The starting design was a 69-residue minibinder that laid two helices against a DUF3630 family protein from an unclassified Mucilaginibacter. All structures and binding effects described here were computed, not measured.

Target sequence: MKSITNEIGFKEITIVDDCDFELFYLCAENLGKLLGIAYTNQVHDFDSIYWEFDFMGAMFILHYNIYLGISIYSQKGKDSSPADNKILDEIYELIKDSSIVS

Starting design: SSERERREWRRIQIKMGEGAIAHLQARIPQVIADYLTDSEIEPEDFAAELALNLRRLAKAKRLLAKVRQ

Modelled complex:
């Protein structure tokens, strides 16, 4: 698990690089319990899942792509503020040593 | 409720697997057609793009097969 700036130019947490649907659901359930959040505006595309959540007053996406794995990023993407990015860093610190994918 | 949630999720997974396969089955011939018609595409870029889409097709098929078990 790592925190990076992706090729599009915004910050994201890469939880796992390759996984099946079962691991995504386990991750989403464990993350929800760990952060005390619920998912809203659940969008499904042909190869991707986008589940929104609020944490500390900012909106984030739990993202699954069937080829690329699981990630978290600000709902604003490249328009994320420094304040949003600090909250994303807090999410990373909370989950980096957890077993949300196991 | 948890049985209803599992059935809905299984339906979503099947739809995604089928959609991904259909997309890749259309994409792969387009990758080949693009290479045959665009002299600016280098052979190594074509080979990499084709290999990526073939690996993705194999993955989509494995995911769908697993969901159907």

On the binder's first helix, W9 rested against target F24, Y25 and I49, and Q13 against target F21. M16 reached target F21 and the stretch from F46 to I49, flanked by I12 on target H44 and H23 on target F46. On the second helix, R56 lay against target Y67, L63 touched target D20, F21 and I66, and V67 also met target F21. Binder K59 and K66 formed salt bridges with target D18 and D20, respectively. Each variant was made from the baseline, the best design up to that point, and compared with it.

The first variant combined Q13→L and R56→Y and was predicted to bind much worse. It removed a polar side chain beside target F21 and a positive charge beside target Y67. No reliable bound arrangement emerged, so the loss could not be traced to either edit.

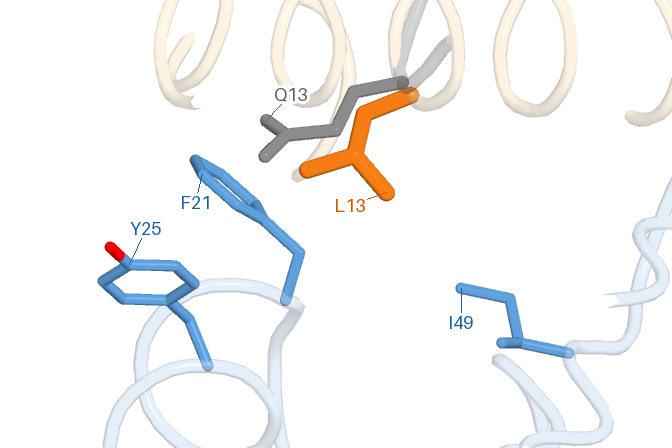
Binder Q13→L near target F21, Y25 and I49, with the old side chain gray, the new one orange and target residues blue, as in all close-ups. In every panel, a dashed line is a polar contact in that particular model; only those that persist from model to model count as bonds in the text.

L63→M was predicted to bind better and became the baseline. Leucine had touched target D20, F21 and I66, whereas methionine met only I66. The first helix also resettled: W9 gained target E22, I12 moved from target H44 to F21, and Q13 and M16 stopped packing against F21. An unbranched, flexible side chain may have let the helices seat more comfortably, though the contacts alone did not explain the gain.

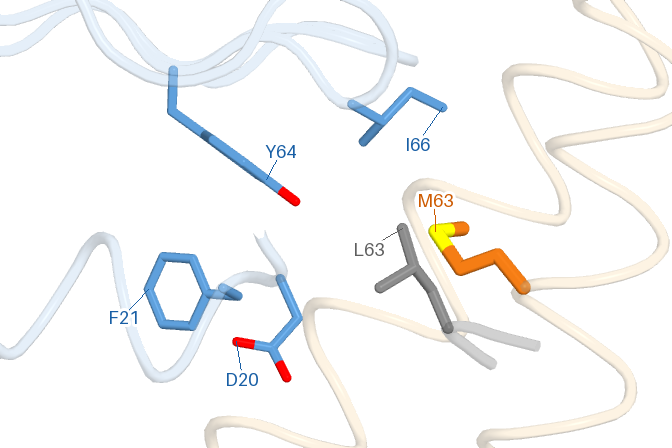
Binder L63→M with target D20, F21, Y64 and I66.

With W9→R, predicted binding was much worse. In this baseline the tryptophan spanned target F21, E22 and Y25, and arginine kept only Y25. Binder Q13 also lost target D20, and M16 lost target I66. The broad indole ring probably supported this seating of the helix in a way that a slender, charged side chain could not.

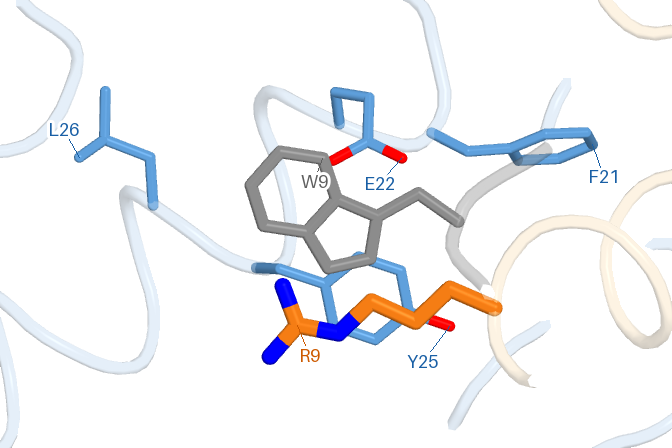
Binder W9→R with target F21, E22, Y25 and L26.

The pair I12→Y and M16→L was predicted to bind far worse. Isoleucine had sat on target F21, while methionine had reached target D47, S48, I49, Y64 and I66. The variant could not be placed on the target with confidence. A bulky ring at 12 or a shorter, branched residue at 16 could each have spoiled the fit.

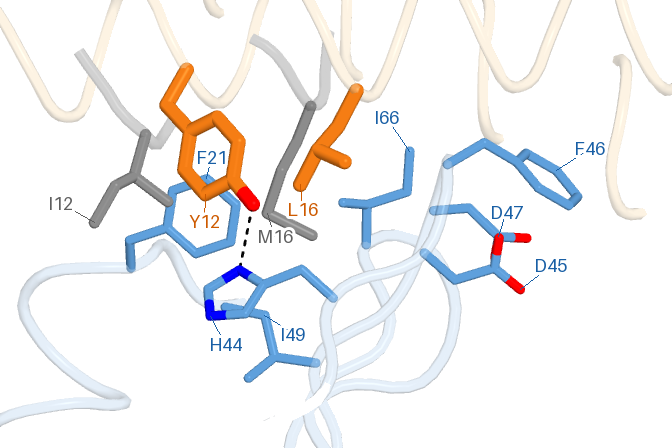
Binder I12→Y and M16→L with target F21, H44, D45, F46, D47, I49 and I66.

L24→Q also gave much worse predicted binding. Both residues only grazed target Y67, so direct contact offered little explanation. Elsewhere, binder W9 lost target F21, Q13 lost target D20, and M16 traded target Y64 for F21 and F46. A polar residue at 24 may have disturbed the binder's own packing and shifted the helix.

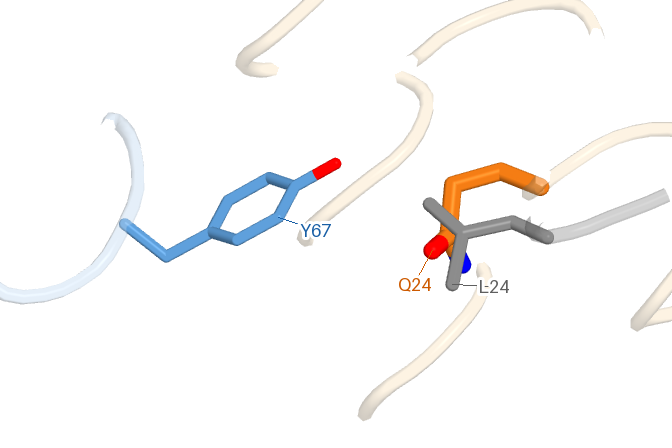
Binder L24→Q beside target Y67.

A variant carrying E5→M and R56→K was predicted to bind worse. Methionine settled against target Y25, which glutamate had hardly reached, and lysine stayed on target Y67. Lysine preserves the charge but lacks arginine's flat guanidinium group, which stacks well on aromatic rings. That was one possible cost, though the two edits were not separated.

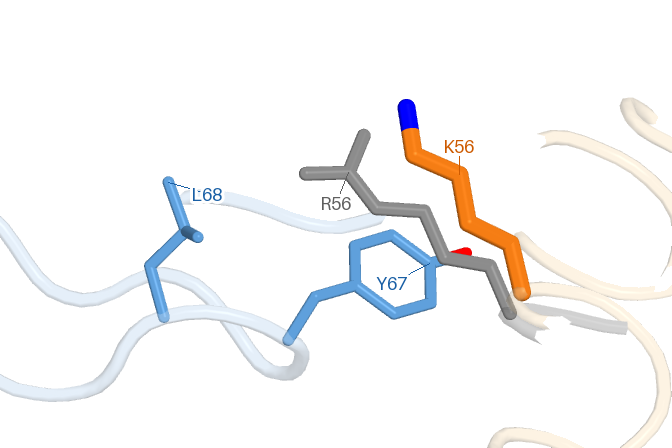
Binder R56→K with target Y67 and L68.

Q13→V together with R56→A was predicted to bind far worse. Glutamine had lain against target D20 and hydrogen-bonded to target Y64 and the backbone of F21, while arginine had covered target Y67. Valine cannot make those side-chain hydrogen bonds, and alanine has little reach. No dependable model of the complex resulted, leaving the cause open.

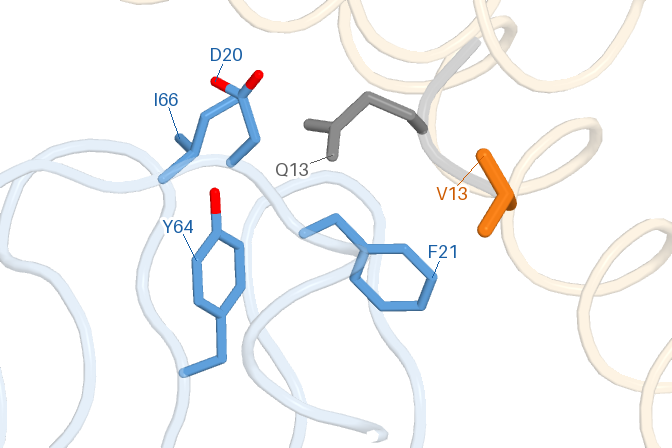
Binder Q13→V with target D20, F21, Y64 and I66.

Predicted binding was better with Q13→A and G17→L, and both were carried forward. Alanine gave up glutamine's hydrogen bonds but rested on target F21. One helical turn along, leucine met the same ring, where glycine had made no lasting contact. Binder I12 returned to target H44, and M16 exchanged target Y64 and I66 for F21 and H44. The pair plausibly built a better nonpolar surround for F21, and replacing glycine may also have steadied the helix. Neither edit could be credited alone.

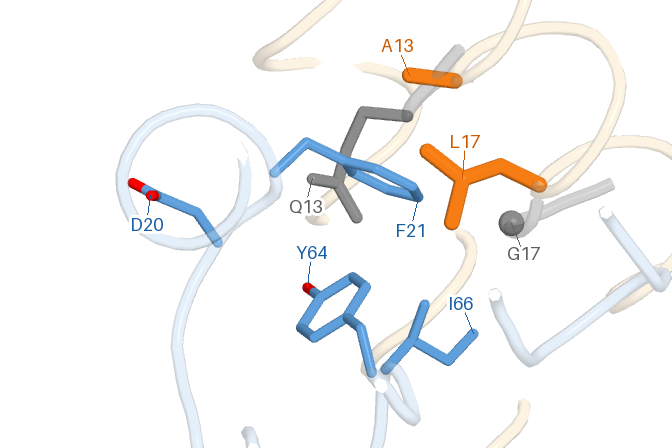
Binder Q13→A and G17→L with target D20, F21, Y64 and I66.

The next variant, W9→R with L24→V, was predicted to bind better and took over as the baseline. Arginine lay on target Y25 as tryptophan had, and valine, like leucine, only brushed target Y67. W9→R had been costly earlier, when tryptophan also touched target F21 and E22. By now it touched only Y25, so there was presumably less to lose. Valine kept position 24 nonpolar, but the contacts did not reveal which edit supplied the gain.

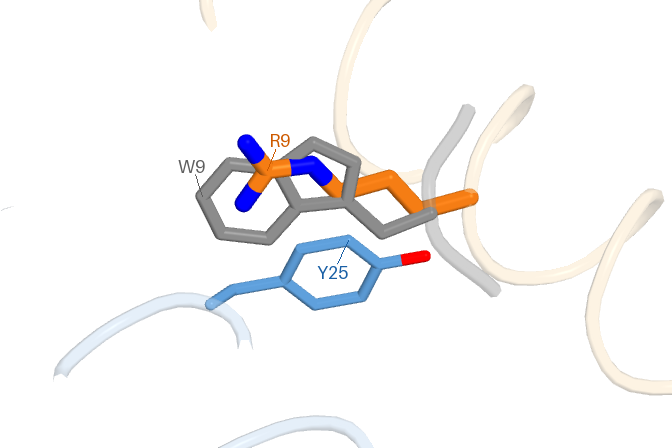
Binder W9→R beside target Y25.

R9→K paired with R56→L was predicted to bind much worse. The new residues still met target Y25 and Y67, respectively, and binder K59 gained contact with Y67 too. Both tyrosines had lost an arginine partner, however, which suggested that the kind of group on the ring mattered more than simply touching it.

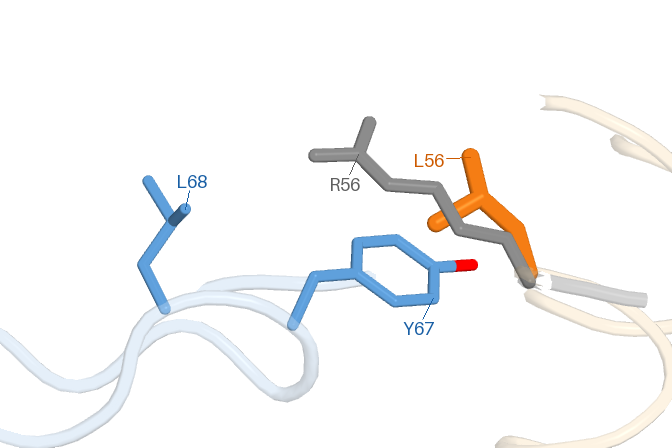
Binder R56→L with target Y67 and L68.

G19→A and E40→S left predicted binding about the same, and the baseline stayed. The added methyl group turned a glancing contact with target F46 into a firmer one, while binder M16 lost target D45. Position 40, in a binder loop, had no consistent contact with the target as either residue.

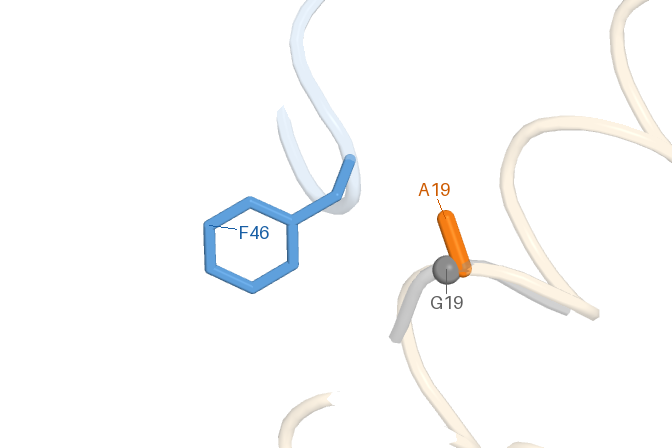
Binder G19→A beside target F46.

For R56→F with M63→K, the prediction was much worse binding. Phenylalanine remained on target Y67. Lysine abandoned methionine's packing on target F21 and I66 for a salt bridge to target D18 and hydrogen bonds to target Y64 and the backbone of C19 and I66. Binder K59 shifted its backbone hydrogen bond from target I66 to Y67. The new polar bonds may not have repaid the cost of stripping water from a charge at a largely nonpolar site, although the loss of R56 could also have been responsible.

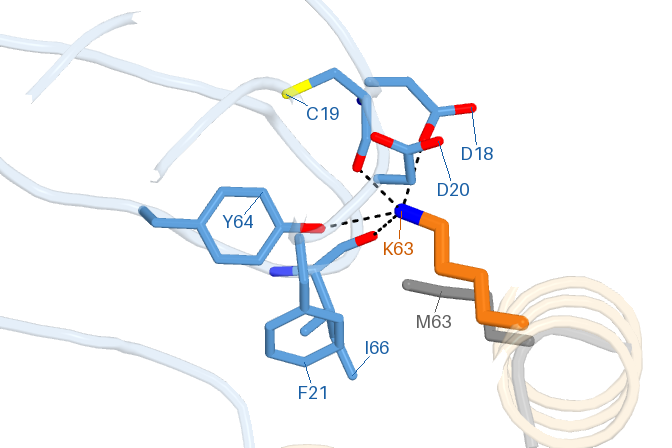
Binder M63→K with target D18, C19, D20, F21, Y64 and I66.

On its own, K59→E was predicted to bind worse. Lysine had formed a salt bridge with target D18 and donated a hydrogen bond to the backbone of target I66. Glutamate lost both and placed a negative charge near D18. This single edit pointed fairly directly to a preference for a positive hydrogen-bond donor here.

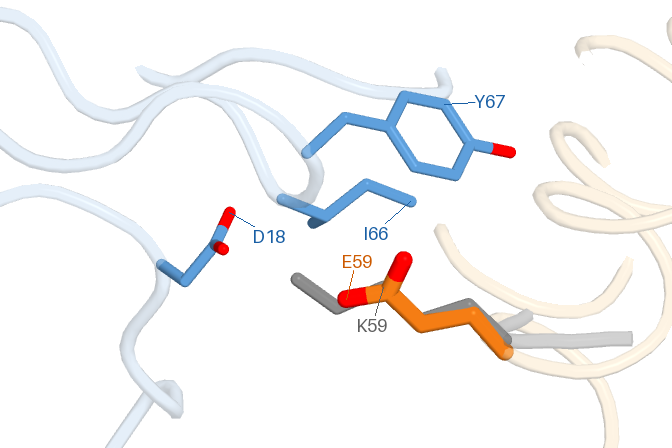
Binder K59→E with target D18, I66 and Y67.

The combination of R9→A and R56→Q was also predicted to bind worse. Alanine still touched target Y25 and glutamine still touched target Y67, so no partner was lost outright. Smaller, neutral side chains cannot form cation–π interactions with those rings, which may have accounted for the decline.

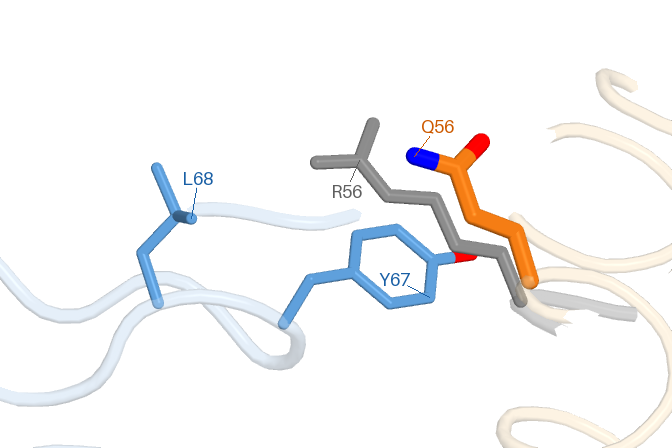
Binder R56→Q with target Y67 and L68.

I12→V made essentially no difference to predicted binding and was not kept. One carbon shorter, valine only just reached target H44, on which isoleucine had rested, and binder M16 lost target D45. Close packing against this histidine appeared to contribute little.

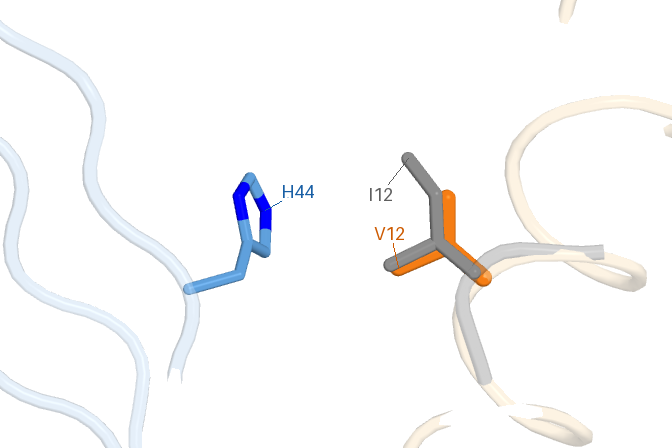
Binder I12→V beside target H44.

R9→Y with M63→L was predicted to bind far worse. Tyrosine kept the contact with target Y25. Leucine held target I66 but touched D20 in place of F21, while binder L17 gained target I66. The result agreed with the earlier preference for methionine over leucine at 63, though removing the arginine may have contributed as well.

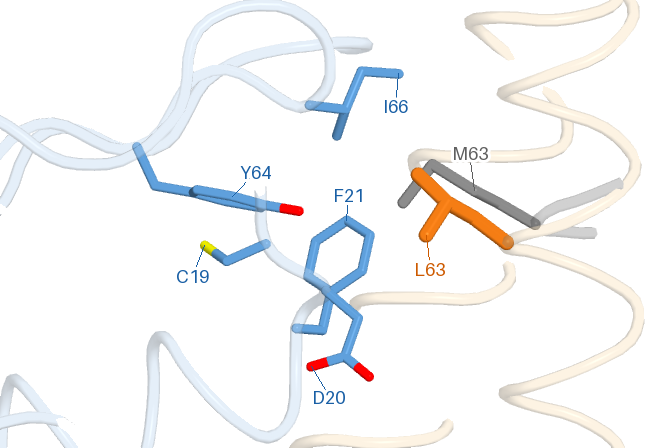
Binder M63→L with target C19, D20, F21, Y64 and I66.

After A13→E, predicted binding was roughly unchanged, and alanine was retained. Glutamate still lay against target F21 and added a hydrogen bond to target Y25, but it also brought its charge close to target E22. The new bond and the repulsion may have cancelled out.

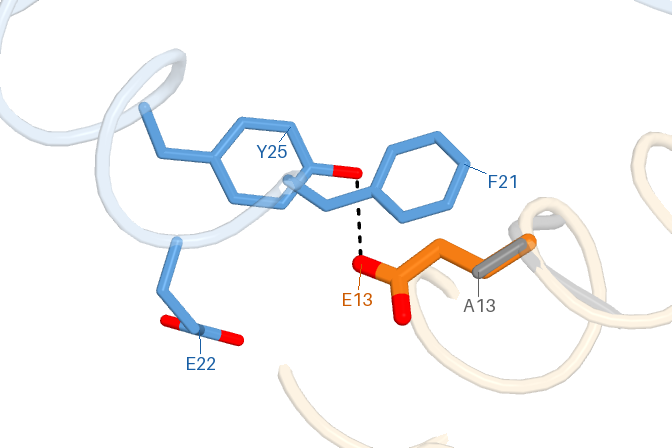
Binder A13→E with target F21, E22 and Y25.

A20→P and H23→Y together were predicted to bind worse. Proline extended alanine's contact with target F46 to D47 and I66, and tyrosine replaced histidine on F46. Binder L17 gained target I66, but M16 lost target D45 and F46. Proline lacks the backbone NH that a helix relies on, so distortion was a plausible cause, although the tyrosine's share was unknown.

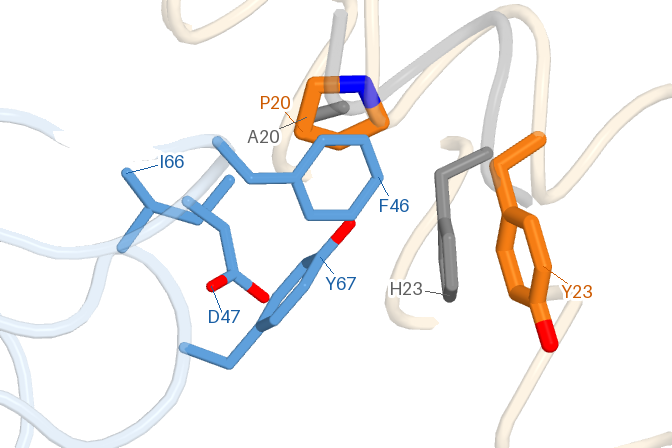
Binder A20→P and H23→Y with target F46, D47, I66 and Y67.

The best design overall carried W9→R, Q13→A, G17→L, L24→V and L63→M. It was predicted to bind far better than the start, and its interface was modelled with confidence.

Final design: SSERERRERRRIAIKMLEGAIAHVQARIPQVIADYLTDSEIEPEDFAAELALNLRRLAKAKRMLAKVRQ

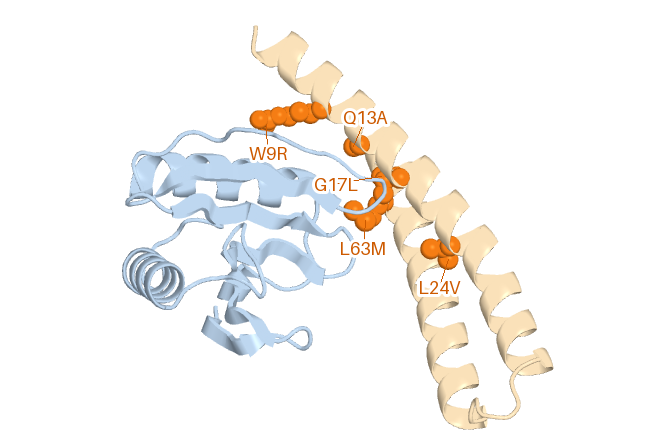
The final complex, with the target pale blue, the binder pale orange and side chains that differ from the start as orange spheres.

The predictions favored a nonpolar center around target F21, formed by binder A13, M16, L17 and M63. M16 also spanned target H44 through I49, although it was never changed alone. At 63, beside target I66, methionine was preferred to leucine. Binder A20 and H23 covered target F46. Around this center the favored side chains were positive: K59 at target D18, the untested K66 at target D20, and arginines at 9 and 56 on target Y25 and Y67. Every variant that replaced R56 was predicted to bind worse, but each carried a second edit. Arginine at 9 was favored only after positions 13 and 17 had changed, and in company with V24.

The predictions argued against a negative charge at binder position 59 and glutamine at 24, and, less directly, against lysine at 63 and proline within the first helix. Valine at 12, glutamate at 13, and alanine at 19 with serine at 40 were tolerated without predicted gain. Added contacts did not reliably improve predicted binding, and the value of an edit appeared to depend on how its neighbors had seated the helix.